A binder at this site must cover a stretch of β-sheet where greasy side chains lie beside polar and charged ones, burying the former without depriving the latter of water or hydrogen-bond partners. The target is a lipocalin-like domain-containing protein from Xanthomonadales, and the binder is a 63-residue miniprotein that meets it mainly with two helices.

Target sequence: MKRFLLAAFLLSSSIGFTACASSAGKQRATADFTGAWSIDLCNEADPKIPCGAFDLYLHQDNDGRICGEHFVATPGLGRLDESDPATVLGTVSQGVAVVVIRSTRNDALYMARLSLIGDRLHWERVGMIVKGVNDEPPIIPGIKTLARARVKEKLQYQQDIVSSPCEWPEWGP

Starting binder: MFRFAIDDNGNLTEEAKEYYEEFQEILDEMSDDFTEEEKEEYFETFLYMIELEQEQRERRRRR

Here is the predicted structure of the unmutated complex.
Amino acid sequence: MKRFLLAAFLLSSSIGFTACASSAGKQRATADFTGAWSIDLCNEADPKIPCGAFDLYLHQDNDGRICGEHFVATPGLGRLDESDPATVLGTVSQGVAVVVIRSTRNDALYMARLSLIGDRLHWERVGMIVKGVNDEPPIIPGIKTLARARVKEKLQYQQDIVSSPCEWPEWGP
Amino acid sequence: MFRFAIDDNGNLTEEAKEYYEEFQEILDEMSDDFTEEEKEEYFETFLYMIELEQEQRERRRRR
């Protein structure tokens, strides 16, 4: 019963989706998550094992919407979240981004918080919203600080992600 | 058009309402300082992700 009351309250608030469009003033907080971001995922106990990686390819629109893709490979390259369109979506408010990320392995949806610390991206996966088709532990990292990568050195489709506006349909009535 | 999270009357589906409850718990873990307006914006992003995932799933089934 408490959940329905909360949902009813937010349904009324959800009718005001155009408030997201008026968030344009929030981008004046100057956090810009656009770019290619990467960190190696290595097995410290056995350096002979090839490192995996956690990559984010993000574009931030002027209104603070974030869209993009991710890639994850575990150390040893045995498990992958391969690139797929629009696996990362989010919104920036006051220099912090809250994103939803979809694992391409099992379609689980997680929420993460992003912030910028200098020229580096701090990533924190906070929780799972939608359970995947199996109970495998996530390979999307929990807490990492990613370095900015050079977009011009990436594959063309990755460059396209970073440079392309987000294509969200207008929400609601 | 949102077909999976929003019903024909413009209300959240029952499935979307359940996801909203989990979403709120996670937001509260992230910060005590989000305004209600910020929470609504973040939830709109999540609803769009659901729609994209379901559309992609439908396209795969047609093959």
């Amino acid at each position: 019963m408490k959940r329905f009351l909360l949902a009813a309250f937010l349904l009324s608030s959800s009718i005001g989706f155009t408030a997201c469009a008026s968030s344009a003033g929030k981008q004046r907080a100057t956090a810009d998550f656009t770019g290619a971001w990467s960190i190696d995922l290595c097995n410290e106990a056995d350096p002979k094992i090839p490192c995996g990686a956690f990559d984010l390819y993000l574009h931030q629109d002027n209104d603070g919407r974030i869209c993009g893709e991710h890639f994850v490979a575990t150390p040893g390259l045995g498990r992958l979240d391969e690139s797929d369109p629009a696996t990362v979506l989010g919104t920036v408010s006051q220099g912090v981004a809250v994103v939803v990320i979809r694992s391409t392995r099992n379609d689980a949806l997680y929420m993460a918080r992003l912030s910028l610390i200098g020229d580096r991206l701090h990533w924190e996966r906070v929780g799972m919203i939608v359970k995947g088709v199996n109970d495998e532990p996530p390979i999307i990292p929990g807490i990492k600080t990613l370095a900015r990568a050079r977009v011009k050195e990436k594959l063309q489709y990755q460059q396209d992600i970073v440079s392309s506006p987000c294509e969200w349909p207008e929400w609601g009535p | 058009m949102f077909r999976f999270a929003i019903d024909d009357n413009g209300n959240l589906t029952e499935e979307a309402k359940e996801y909203y409850e989990e979403f709120q718990e996670i937001l509260d873990e992230m910060s005590d300082d989000f305004t209600e307006e910020e929470k609504e914006e973040y939830f709109e992003t999540f609803l769009y992700m659901i729609e994209l995932e379901q559309e992609q799933r439908e396209r795969r089934r047609r093959r």

Every structure and outcome here is computed rather than measured. Each variant is compared with its parent, the best design so far, and mutations are always in the binder.

## Variant 1

Problem: Tyr19 in the first helix rests on the target's Val130, and Ile50 in the second grazes its Leu109. What does Tyr19Ala + Ile50Val do?

Solution: The modelled interaction gets weaker, and no reliable pose emerges. Both mutations remove nonpolar surface, which may explain the loss, but their effects cannot be separated.

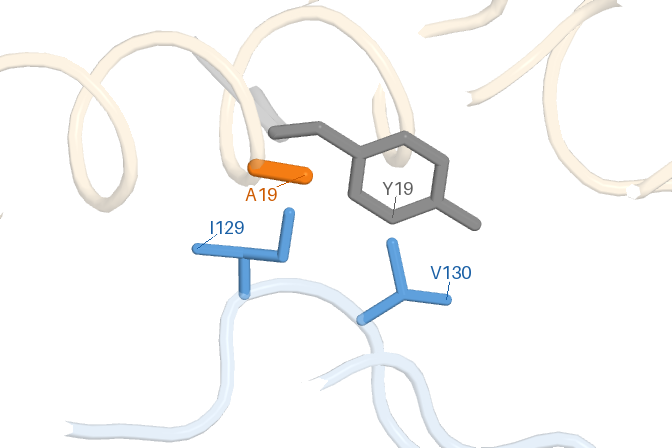
Tyr19Ala near the target's Ile129 and Val130, with the old side chain gray, the new one orange and target residues blue. Each close-up shows one of several predicted models, with close polar atoms joined by dashes; the description keeps to bonds found in a majority of the models.

## Variant 2

Problem: Glu40 has no lasting target contact, and Arg60 just reaches the target's Asp107. Does Glu40Leu + Arg60Lys matter?

Solution: The modelled interaction holds level. Neither new side chain engages the target, so little seems to be at stake.

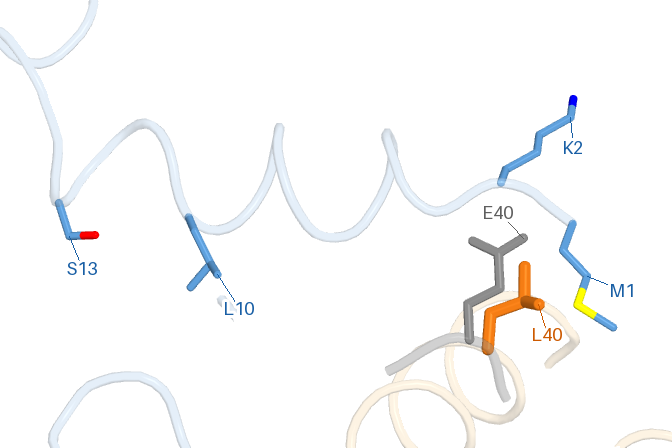
Glu40Leu with the target's Met1, Lys2, Leu10 and Ser13.

## Variant 3

Problem: Leu47 makes no steady contact, while Glu53 lies against the target's Arg102, near its like-charged Asp107. How does Leu47Phe + Glu53Ala fare?

Solution: Predicted binding is essentially unchanged. The pose shifts, and neither new residue holds a contact. Relief from repulsion may offset the lost packing.

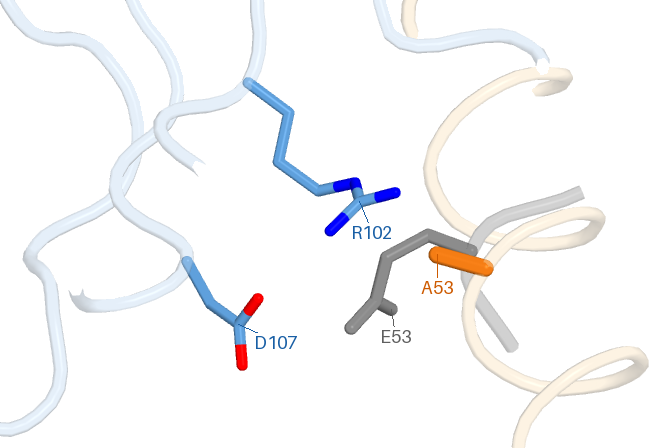
Glu53Ala with the target's Arg102 and Asp107.

## Variant 4

Problem: Glu41 forms a salt bridge with the target's Lys26, and Glu53 sits by its Arg102 and Asp107. What follows from Glu41Arg + Glu53Ser?

Solution: The modelled interaction gets stronger, and this variant becomes the parent. In a shifted pose, Arg41 hydrogen-bonds to the target's Asp63 backbone and lies on its Thr91, while Ser53 only skims Arg102 and Asp107. Arginine's reach and the removal of repulsion could both help; neither is tested alone.

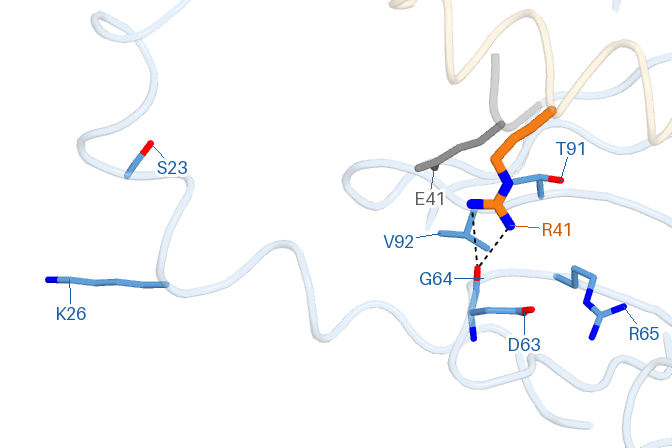
Glu41Arg with nearby target residues, including Lys26, Asp63 and Thr91.

## Variant 5

Problem: Loop residue Leu12 has no steady contact, and Glu40 brushes the target's Arg3. What about Leu12Val + Glu40Asp?

Solution: The modelled interaction stays about the same. Neither shorter side chain engages the target, and packing gains and losses elsewhere may balance.

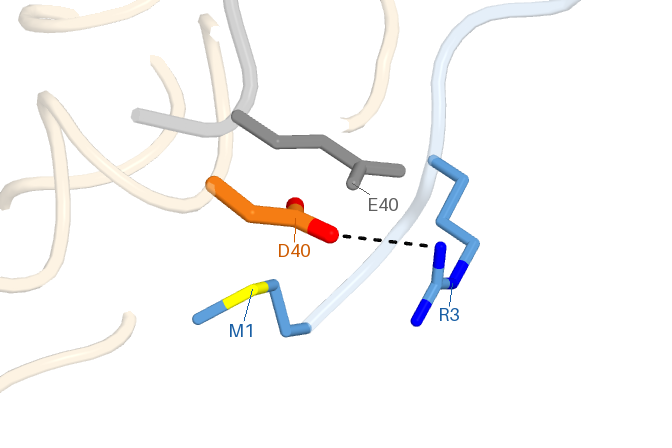
Glu40Asp with the target's Met1 and Arg3.

## Variant 6

Problem: Met49, in the second helix, nestles among the target's Thr87, Val88, Leu89, Val100, Arg102 and Leu109. How does Met49Phe compare?

Solution: It weakens the modelled interaction. Phe49 keeps most of these neighbours but loses Val88, and the binder's Ile26 leaves the target's Met128. A rigid ring probably fits less well than flexible methionine.

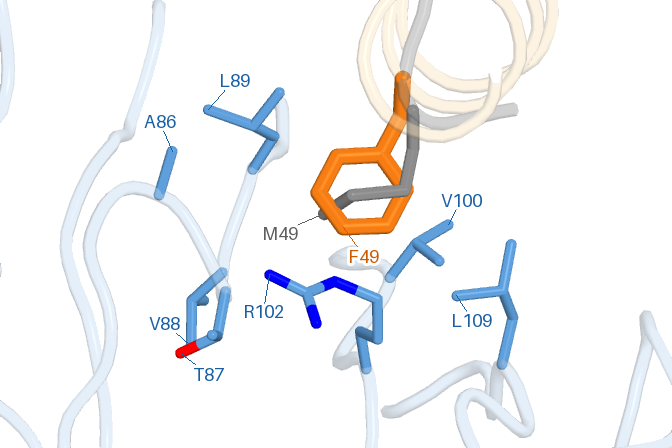
Met49Phe among target residues including Val88, Leu89, Val100 and Leu109.

## Variant 7

Problem: Leu27, in the first helix, touches the target's Met111. What is the effect of Leu27Phe?

Solution: Predicted binding weakens. The ring also reaches the target's Val98, but the pose moves, parting the binder's Met30 and Arg41 from the target's Ala112 and Thr91, respectively. The added bulk seems to displace useful packing.

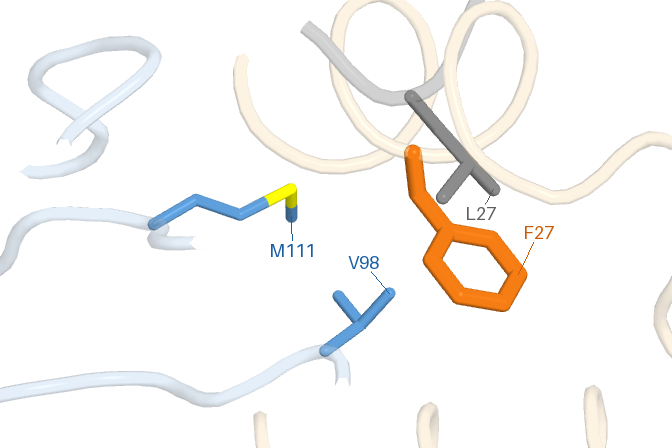
Leu27Phe with the target's Val98 and Met111.

## Variant 8

Problem: Loop residues Asn11 and Asp32 make no lasting target contact. What happens with Asn11Trp + Asp32Arg?

Solution: The modelled interaction gets much weaker. Neither replacement engages the target, yet the first helix repacks, with Phe23 leaving the target's Met111 for Met128 and Ile129. Direct contacts do not explain this; altered loop shape might.

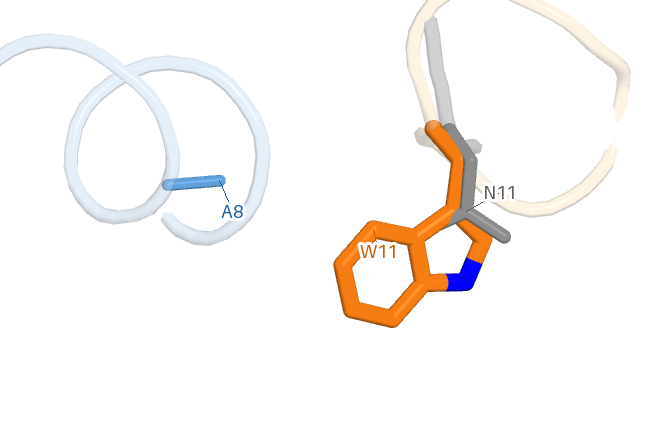
Asn11Trp near the target's Ala8, with the old binder laid onto the new pose.

## Variant 9

Problem: Glu38, in the second helix, hydrogen-bonds to the target's Ser93, and Glu40 grazes its Arg3. What comes of Glu38Arg + Glu40Asp?

Solution: A large weakening of the modelled interaction follows. Arg38 bonds to the target's Ser93 and Gln94, but the binder's Thr45 loses its bond to the target's Thr91. Glu40Asp is tolerated in variant 5, so suspicion falls on the charge reversal, though it is not isolated.

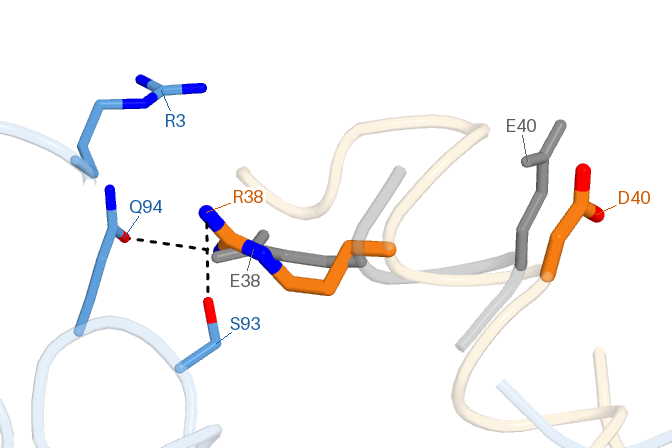
Glu38Arg + Glu40Asp with the target's Arg3, Ser93 and Gln94.

## Variant 10

Problem: Phe46, in the second helix, leans on the target's Ile129. What does Phe46Val change?

Solution: The modelled interaction gets much stronger, making this the new parent. The pose shifts, Val46 settles on the target's Val100, and the binder's Ile50 gains the target's Val130. The smaller side chain probably lets the helix seat better on the sheet.

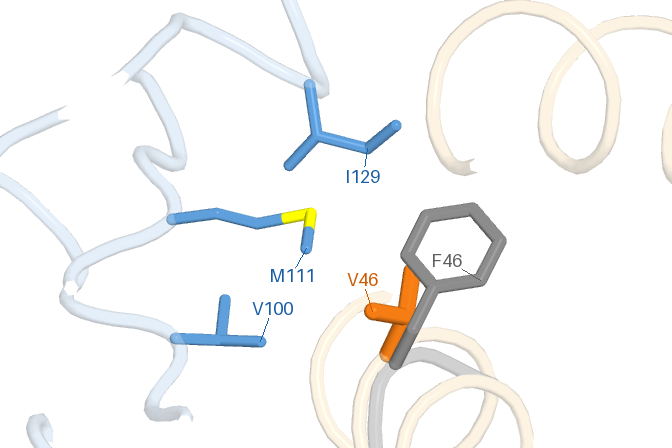
Phe46Val with the target's Val100, Met111 and Ile129, the old binder laid onto the new pose.

## Variant 11

Problem: Met49 now contacts the target's Thr87, Val88, Leu89, Val100 and Leu109. How does Met49Phe behave alongside Val46?

Solution: The modelled interaction is far weaker. The ring additionally reaches the target's Ala86, Ile101 and Arg102, but Val46 comes off Val100. Touching more residues apparently cannot make up for a poorer fit.

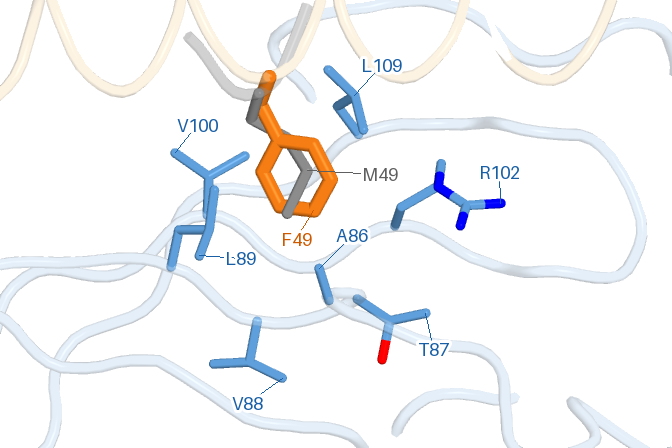
Met49Phe among target residues including Ala86, Leu89, Val100 and Arg102.

## Variant 12

Problem: Met30, in the first helix, lies against the target's Val98, Met111, Ala112, Arg113 and Val126, and its backbone hydrogen-bonds to Arg113. What does Met30Ile do?

Solution: Predicted binding becomes much weaker. In a shifted pose, Ile30 loses Val98, Ala112 and the hydrogen bond. A shorter, branched chain probably cannot follow the same surface.

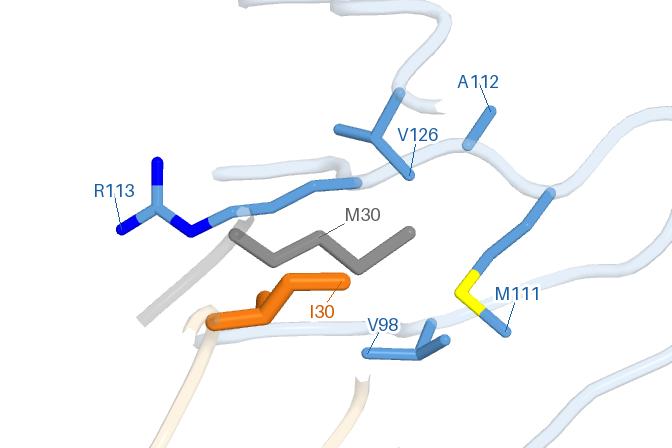
Met30Ile with the target's Val98, Met111, Ala112, Arg113 and Val126.

## Variant 13

Problem: Leu12 now touches the target's Phe9, and Met30 occupies the patch just described. How does Leu12Ile + Met30Trp fare?

Solution: Here the modelled interaction weakens greatly. Ile12 loses Phe9, and Trp30 keeps the hydrogen bond but loses Ala112. The binder's Glu22 and Ile26 also slip off the target's Ile129. Tryptophan may be too bulky, although either mutation could contribute.

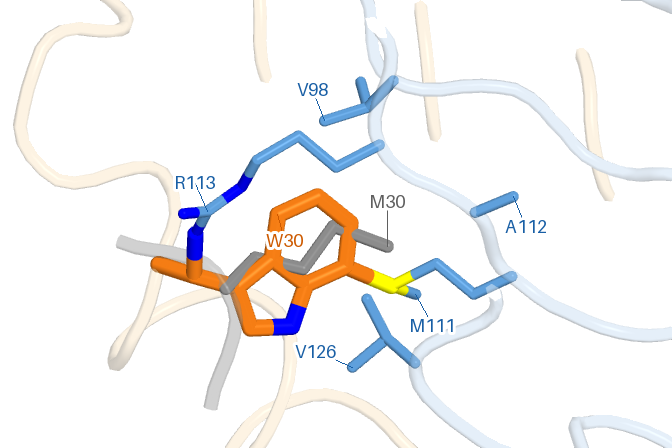
Met30Trp with the target's Val98, Met111, Ala112, Arg113 and Val126.

## Variant 14

Problem: Thr45 sits on the target's Leu89 and Gly90 and hydrogen-bonds to its Thr91; Leu47 has no steady contact. What results from Thr45Leu + Leu47Trp?

Solution: The modelled interaction gets weaker. Leu45 gives up the hydrogen bond and reaches the target's Val100 and Trp168, while Trp47 finds no partner. The pose moves and Arg41 loses the target's Asp63 backbone, perhaps because of added bulk at either position.

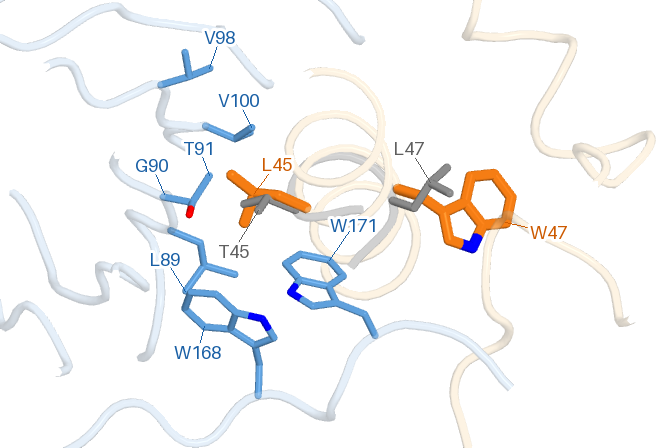
Thr45Leu + Leu47Trp with target residues including Leu89, Thr91, Val100 and Trp168.

## Variant 15

Problem: Tyr19 rests on the target's Val130. What happens when Tyr19Phe removes its hydroxyl?

Solution: The modelled interaction becomes much weaker. Phe19 touches the target's Ile129 as well as Val130, but the pose shifts and the binder's Ile26 leaves the target's Val126 and Gly127. The hydroxyl may help position the helix, though no target contact shows how.

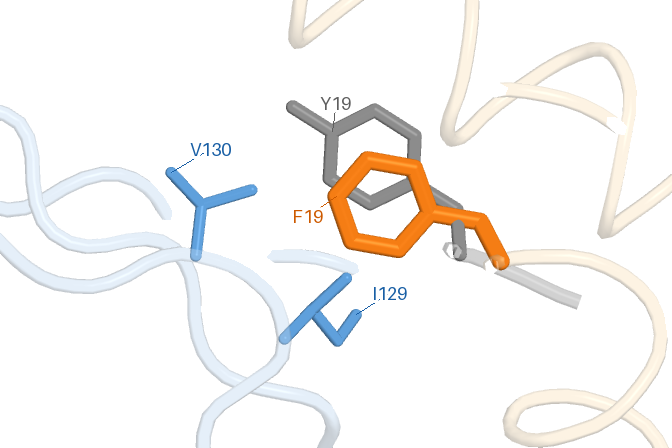
Tyr19Phe with the target's Ile129 and Val130.

## Variant 16

Problem: Ile26, in the first helix, covers the target's Met111, Val126, Gly127 and Ile129, while Glu40 skims its Leu10. What about Ile26Met + Glu40Pro?

Solution: Predicted binding is far weaker. In the altered pose, Met26 retains only Ile129 and Pro40 has no steady contact. Lost packing, proline's tendency to disrupt helices, or both could be responsible.

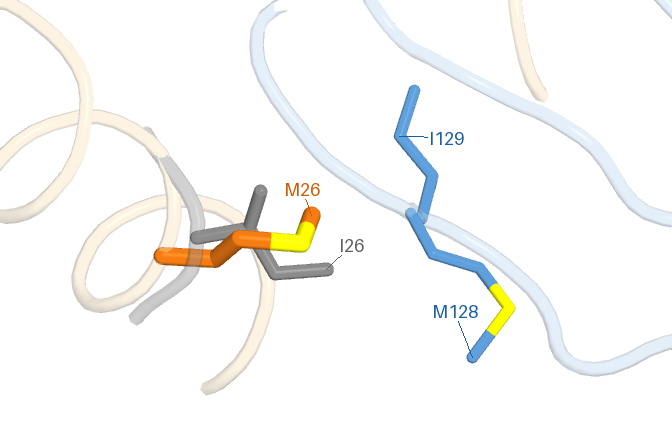
Ile26Met with the target's Met128 and Ile129, the old binder laid onto the new pose.

## Variant 17

Problem: Phe43, in the second helix, has no lasting target contact. Does Phe43Met make a difference?

Solution: It leaves the modelled interaction much weaker. Met43 also makes no steady contact, but the binder moves, and its Ile26 and Glu29 lose the target's Val126. The ring may support the binder's own fold.

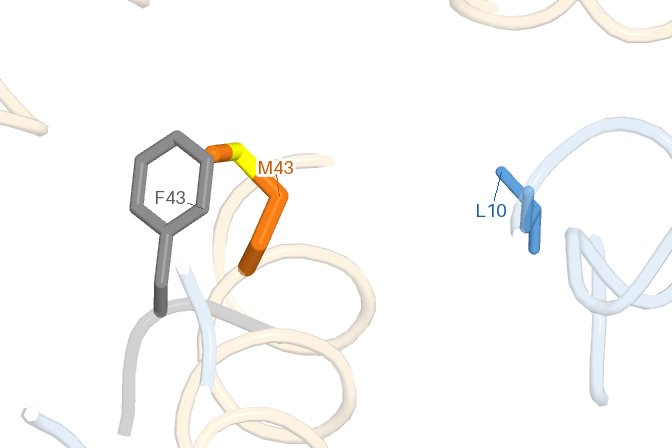
Phe43Met near the target's Leu10.

## Variant 18

Problem: Thr45 hydrogen-bonds to the target's Thr91, and Arg60 forms a salt bridge with its Asp107, close to its like-charged Arg102. What follows from Thr45Ala + Arg60Glu?

Solution: The modelled interaction hardly changes. Both bonds disappear, while Ala45 packs against the target's Leu89 and Trp168 in a shifted pose. New packing by Val46 and Met49 may compensate, so neither bond appears essential.

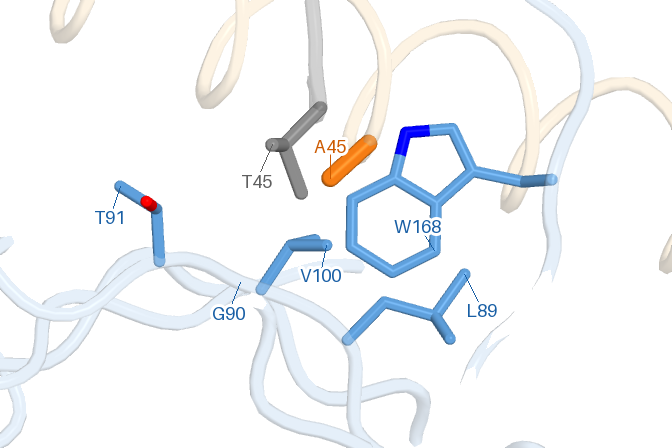
Thr45Ala with the target's Leu89, Gly90, Thr91, Val100 and Trp168.

## Variant 19

Problem: Glu38 hydrogen-bonds to the target's Ser93 and Gln94, and Glu44 grazes its Arg3. What does Glu38Lys + Glu44Asp bring?

Solution: The modelled interaction gets much weaker. The pose shifts, Lys38 forms neither hydrogen bond, and Asp44 meets the target's Trp171. Together with variant 9, this suggests that position 38 dislikes positive charge, though both variants carry another mutation.

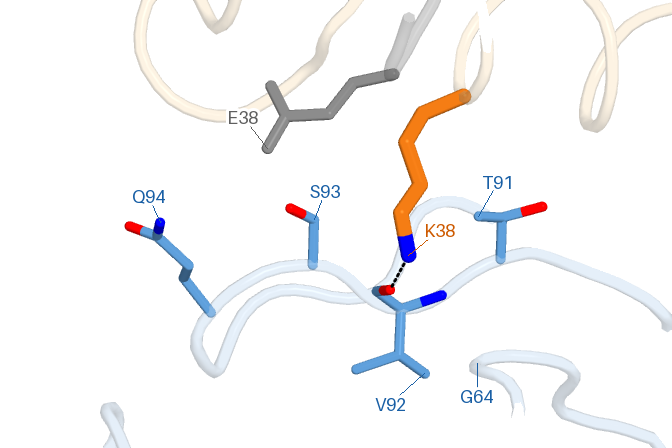
Glu38Lys with the target's Gly64, Thr91, Val92, Ser93 and Gln94.

## What the target wants

The best design is variant 10, carrying Glu41Arg + Phe46Val + Glu53Ser. Its modelled interaction is much stronger than that of the starting binder.

Final binder: MFRFAIDDNGNLTEEAKEYYEEFQEILDEMSDDFTEEEKERYFETVLYMIELSQEQRERRRRR

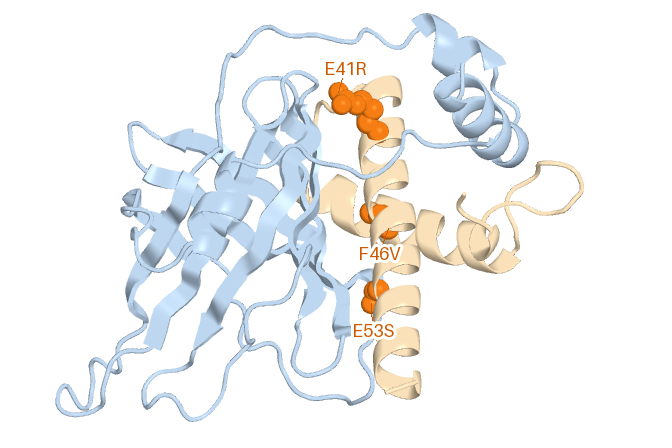
The whole final complex, with the target pale blue, the binder pale orange and side chains that differ from the start as orange spheres.

The predictions favor closely fitted nonpolar side chains over the sheet. On the binder's second helix, that means a small valine at 46 against the target's Val100, and flexible methionine at 49 against its Leu89, Val100 and Leu109. On the first helix, they favor Tyr19 with its hydroxyl, Leu27, Met30 and probably Ile26, together covering the target's Val98, Met111 and Val126 to Val130.

Around this core, they favor the binder's Arg41 and Ser53 as a pair and, more tentatively, Glu38 facing the target's Ser93 and Gln94. Threonine or alanine appears acceptable at 45, and position 60 seems tolerant.

They argue against phenylalanine at 27, 46 or 49 and isoleucine at 30. Bulk at 30 or 45, positive charge at 38 and proline at 40 are suspect on evidence from paired mutations. Residues without steady target contacts also deserve care: Phe43 is best kept, and changing Asn11 and Asp32 together costs much of the predicted binding.